# Substitutions in a minibinder against a SiaC family protein

The target is a SiaC family regulatory phosphoprotein domain-containing protein from Bacteroidota.

Target sequence: MEKLIIQPTHLTPEIKFSPDENIFTISGMSAPEDVRALYYPVIEWMNKFHEEALNGNFKVFNENNPLIFKIDLNYFNSASAKFLFDILLGLKKVADTGIPSIIEWYYEEDDIDMKEAGEDIAELVEMELKYIIKPSQT

Starting binder: MSARERRRKLIEFLIRLIMRQLERGVREARRTGDPEEAEEIYKYYVERALTDLRDLIRFIEEEAQ

All structures and binding outcomes here are computed predictions, not measurements.

## Design 1: R16M and F59P

With R16M and F59P, the binder is predicted to bind worse than the starting design, which remains the current lead. In the binder's first helix, Met16 cannot keep arginine's salt bridge to target Asp120. In the second, Pro59 gives up phenylalanine's packing against target Arg36, Lys82 and Phe83, and may also distort the helix. Either substitution could be responsible.

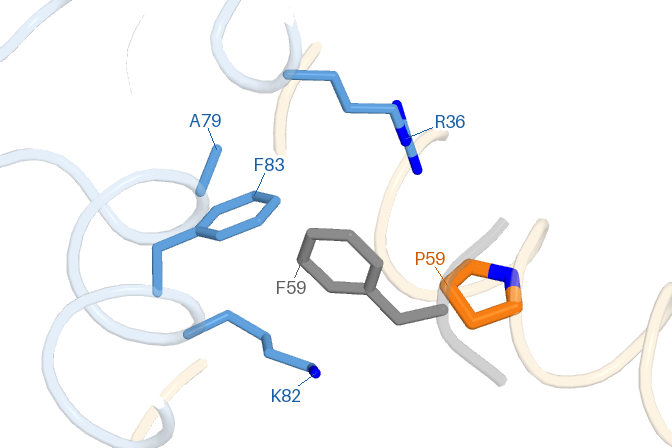
F59P near target Arg36, Lys82 and Phe83, with the old side chain in gray, the new one in orange and target residues in blue. Each close-up shows one of several predicted models, with close polar atoms joined by dashes; the description keeps to bonds found in a majority of the models.

## Design 2: K9W and R48Y

K9W plus R48Y comes out far behind in the prediction. The old side chains only graze the target, whereas Trp9 rests against target Leu124 and Tyr48 against target Ala31. Binder Met1 loses its packing with target Glu126, but the contacts do not explain so large a drop.

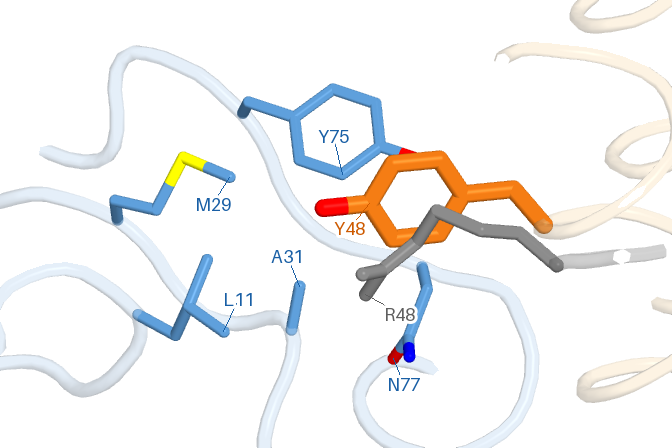
R48Y with target Met29, Ala31 and Tyr75.

## Design 3: L14K and Q21N

The pair L14K and Q21N outperforms the starting design in silico and becomes the current lead. Lys14 gives up leucine's packing against target Ala81 and Lys82, but hydrogen-bonds to both the backbone and side chain of target Ser78. The shorter Asn21 trades a hydrogen bond with target Tyr75 for packing there, and bonds to the backbone of target Phe76.

Binder Phe13 and Leu17 also gain contact with that phenylalanine. A closer fit along the middle of the first helix may outweigh the links that binder Met1 and Arg6 lose to target Glu126.

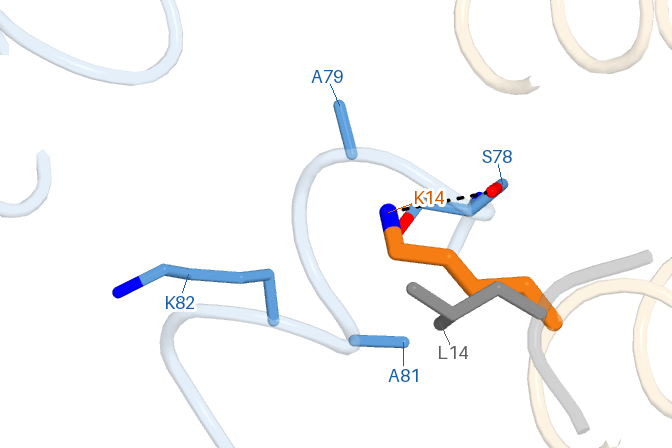
L14K beside target Ser78, Ala81 and Lys82.

## Design 4: K9R and E23R

Adding K9R and E23R leaves predicted binding about the same, so neither is kept. Like the lysine before it, Arg9 only skims target Leu124. Arg23 forms new salt bridges with target Asp113 and Glu116. The charges match, but surface ion pairs compete with water, which may limit their value.

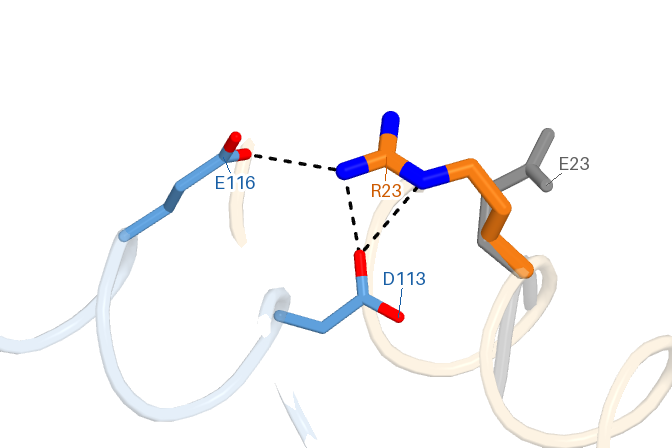
E23R with target Asp113 and Glu116.

## Design 5: K9Q, N21D and E62H

K9Q, N21D and E62H together are roughly level with the current lead in silico and are not carried forward. Gln9 stays at the margin of target Leu124. Asp21, lacking asparagine's amide donor, loses the hydrogen bond to target Phe76, and His62 loses the salt bridge to target Arg36. Binder Phe13 gains contact with target Ala117, but it is unclear why the losses cost so little.

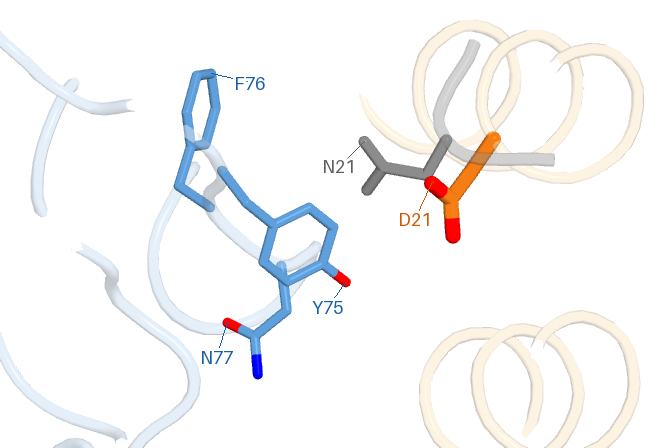
N21D beside target Tyr75, Phe76 and Asn77.

## Design 6: R24E and R31K

The design carrying R24E and R31K is expected to be a weaker binder. In the current lead, Arg24 and Arg31 form salt bridges with target Asp111 and Asp110, respectively. Both disappear, as does the bridge from binder Arg27 to target Asp111. Placing a negative Glu24 beside this acidic loop is a plausible cause, though it is not tested alone.

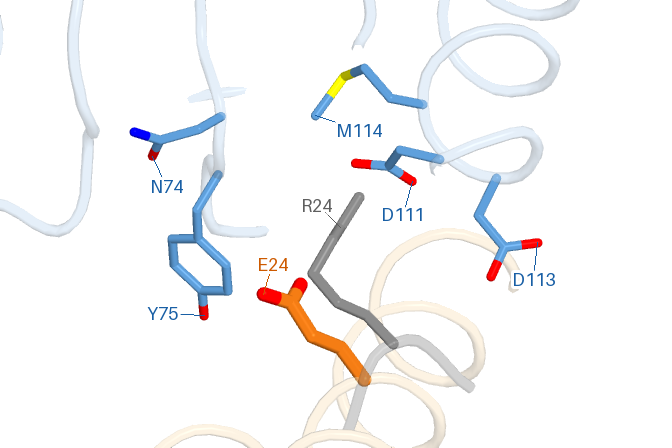
R24E near target Tyr75, Asp111 and Asp113.

## Design 7: R6Y and R16K

R6Y with R16K underperforms in silico. Binder position 6 shifts its packing from target Phe85 to Leu124, and nearby binder Leu10 loses contact with target Lys82. Lys16 preserves the salt bridge to target Asp120. The cost may lie in the rearranged packing, or in lysine pairing less well than arginine.

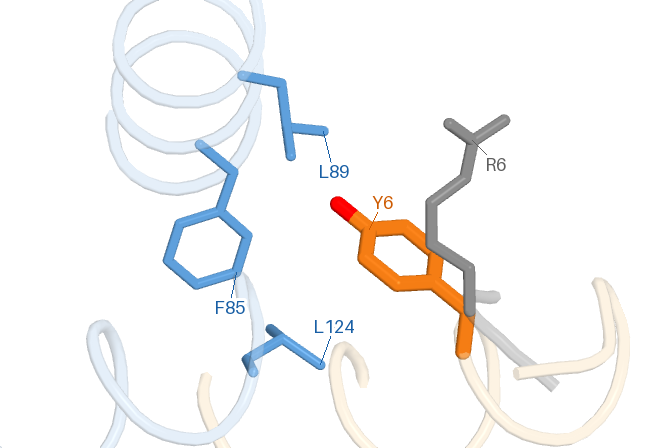
R6Y with target Phe85, Leu89 and Leu124.

## Design 8: K9M, I18D and N21K

Combining K9M, I18D and N21K gives a design predicted to bind far worse. Met9 adds packing against target Glu123 and Leu124, and Lys21 retains the contacts with target Tyr75 and Phe76. Asp18, however, loses isoleucine's contact with target Ser78, while binder Arg27 and Arg31 lose salt bridges to the acidic loop. A carboxylate is costly to strip of water and may suit position 18 poorly, although its effect is not isolated.

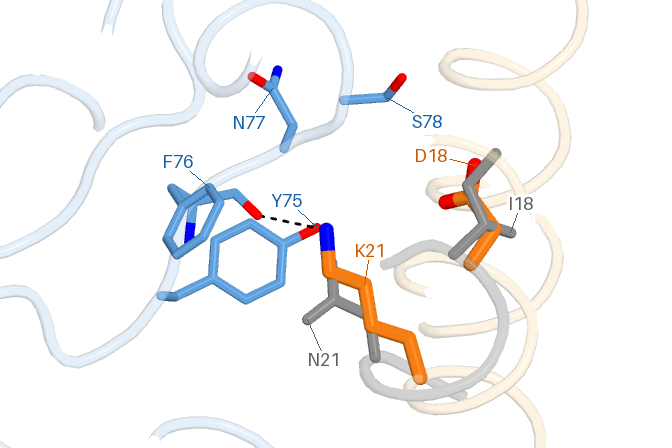
N21K and I18D along target Tyr75, Phe76, Asn77 and Ser78.

## Design 9: F13H and K14Q

F13H and K14Q put the binder far behind in the prediction. Phe13 occupies a largely hydrophobic pocket formed by target Phe76, Ala81, Asp120, Ile121 and Leu124. The smaller, more polar histidine reaches only Asp120 and Ile121 there. Gln14 still touches target Ser78, but without lysine's hydrogen bonds. Poorer pocket filling and lost polar bonding could both contribute.

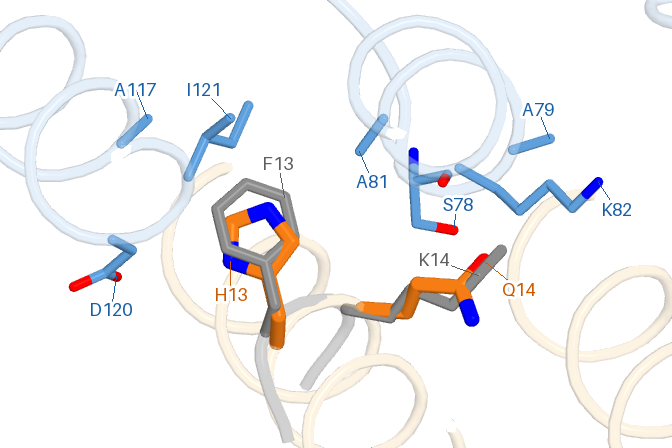
F13H and K14Q with target Ser78, Ala81, Asp120 and Ile121.

## Design 10: R6M, K9R and R31K

With R6M, K9R and R31K, the design is expected to be a stronger binder, and all three join the current lead. Met6 keeps the contact with target Phe85, offering the ring an uncharged, flexible side chain. Arg9 now hydrogen-bonds to the backbone of target Glu123 and pairs with target Glu126. Lys31 maintains the salt bridge to target Asp110.

Neither Arg9 in design 4 nor Lys31 in design 6 makes these contacts, so context seems to matter, and the gain cannot be assigned to one substitution.

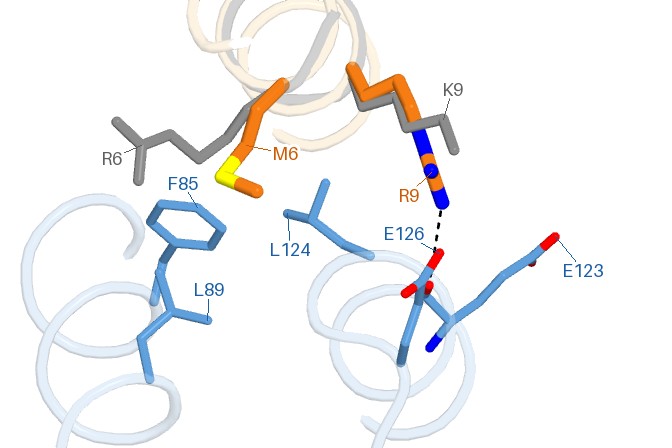
R6M and K9R near target Phe85, Glu123, Leu124 and Glu126.

## Design 11: L17V and R20G

L17V plus R20G comes out ahead in the prediction and becomes the current lead. Val17 keeps leucine's contact with target Phe76 and adds target Asn77. Gly20 surrenders arginine's packing and its salt bridges to target Glu116 and Asp120.

Meanwhile, binder Phe13, Arg16 and Arg24 gain packing against target Ala117, Asp120 and Asp111, respectively. Perhaps the smaller side chains let the helix settle closer, offsetting both the lost bridges and glycine's low helix propensity.

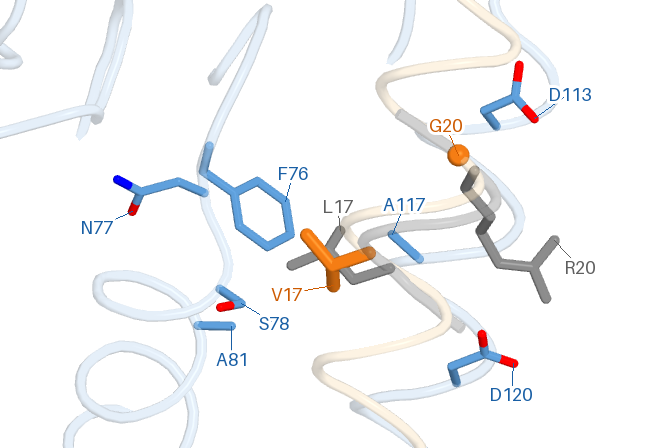
L17V and R20G with target Phe76, Asn77, Asp113 and Asp120.

## Design 12: R16M and F59M

Predicted binding is far worse after R16M and F59M. Met16 still lies against target Asp120 but has no charge to pair with it, and Met59 loses phenylalanine's contact with target Lys82. Binder Lys14 also loses its hydrogen bond to the backbone of target Ser78. Design 1 changes the same positions, suggesting that Arg16, Phe59 or both matter, without separating them.

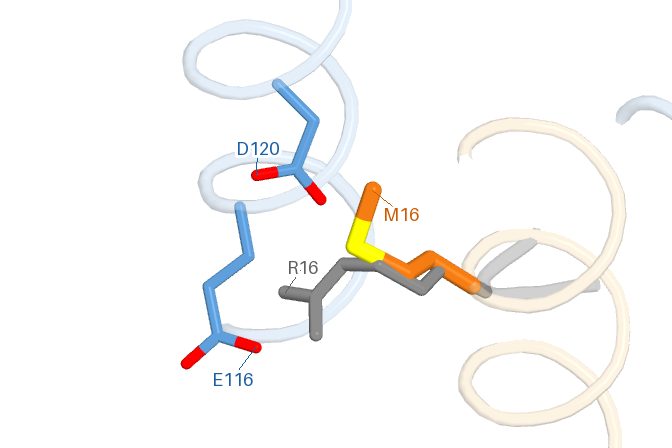
R16M beside target Glu116 and Asp120.

## Design 13: E23Q and R24P

E23Q with R24P underperforms by a wide margin in silico. Gln23 removes a negative charge near target Asp113, which ought to help. But Pro24 loses arginine's packing and salt bridge with target Asp111, and binder Arg27 and Tyr45 lose contacts with target Asp110 and Tyr75. Proline lacks the backbone NH that a helix needs, so distortion may compound the lost charge pairing.

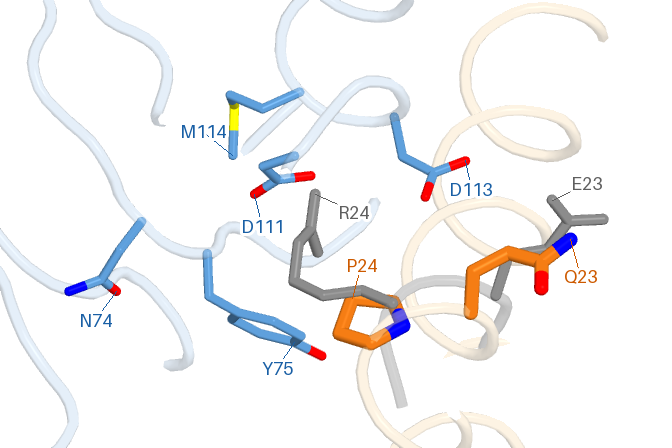
R24P and E23Q near target Tyr75, Asp111 and Asp113.

## Design 14: K14M and Y44L

K14M and Y44L make little difference to the prediction, and the current lead stands. Met14 loses the hydrogen bond to target Ser78 but keeps lysine's packing against target Ser78 and Lys82, suggesting that a long aliphatic chain does much of the work here. Tyr44 only brushes target Met29, so little is lost when Leu44 makes no lasting contact.

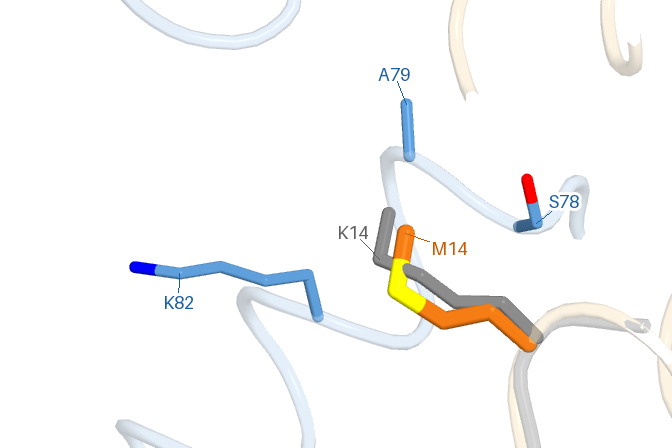
K14M with target Ser78, Ala79 and Lys82.

## Design 15: R9Q and L10A

R9Q and L10A yield what is expected to be a much weaker binder. In the current lead, Arg9 simply rests against target Leu124, and Gln9 keeps that contact while adding target Phe85. Ala10 also touches Phe85 but no longer reaches target Lys82. Binder Met6 loses its packing with target Phe85 and Leu124, so the pair may loosen this whole hydrophobic cluster.

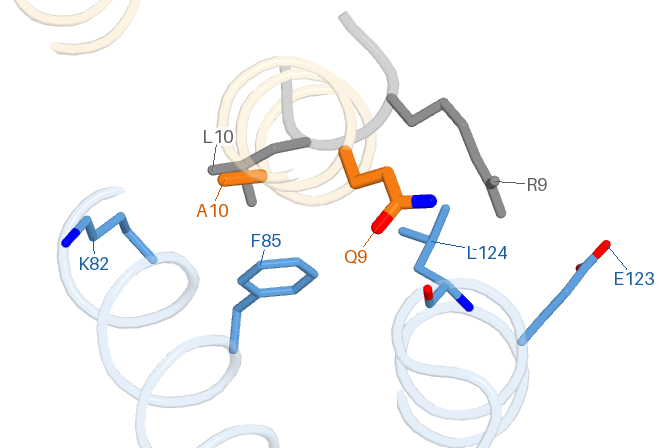
L10A and R9Q near target Lys82, Phe85 and Leu124.

## Design 16: F13M and N21M

The F13M and N21M design is predicted to bind far worse. Met13 retains target Ala81 and Ile121 but loses the rest of the pocket, probably because a slender chain cannot fill it as a ring does. Met21 lies against target Tyr75 and Asn77 without the hydrogen bond to target Phe76. Design 5 tolerates losing that bond, which points toward position 13 without proving it.

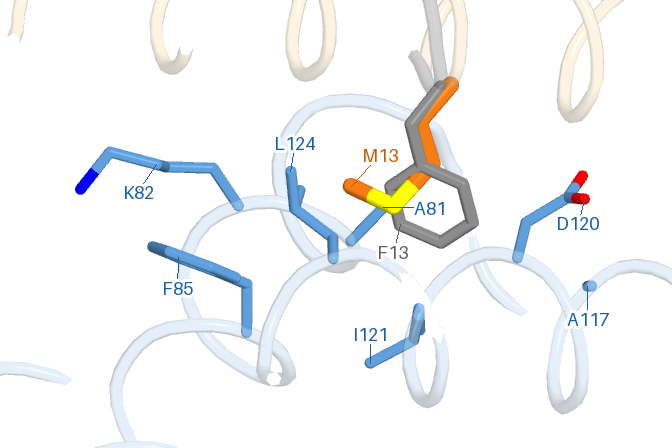
F13M among target Ala81, Ala117, Ile121 and Leu124.

## The final design and what this target wants

Design 11 is the overall best and is predicted to bind far better than the start. It carries R6M, K9R, L14K, L17V, R20G, Q21N and R31K.

Final sequence: MSAREMRRRLIEFKIRVIMGNLERGVREARKTGDPEEAEEIYKYYVERALTDLRDLIRFIEEEAQ

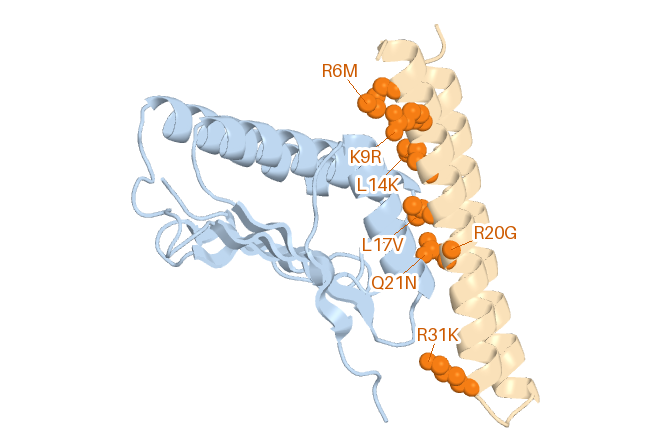
The final complex, with the target in pale blue, the binder in pale orange and side chains that differ from the start as orange spheres.

The predictions favor an interface carried mainly by the binder's first helix. Its Phe13 fills the pocket lined by target Phe76, Ala81, Ala117, Ile121 and Leu124, while its nonpolar Met6 and Leu10 cover target Phe85. Along the target's Tyr75 to Lys82 stretch, they favor a long side chain at 14, Ile18 and Asn21, with small residues at 17 and 20 as a pair.

Positive charge appears to suit the target's acidic surface: binder Arg16 meets target Asp120, and binder Arg24, Arg27 and Lys31 face target Asp110, Asp111 and Asp113. From the second helix, binder Asp52, Phe59 and Glu62 engage target Ser78, Lys82 and Arg36, respectively.

Since every substitution is tested in combination, the cautions are inferences. The predictions disfavor shrinking binder Leu10 or Phe13, placing acids at 18 or 24, putting proline in either helix, and replacing Arg16 and Phe59 together. Extra salt bridges or aromatic bulk at the rim do not reliably improve predicted binding.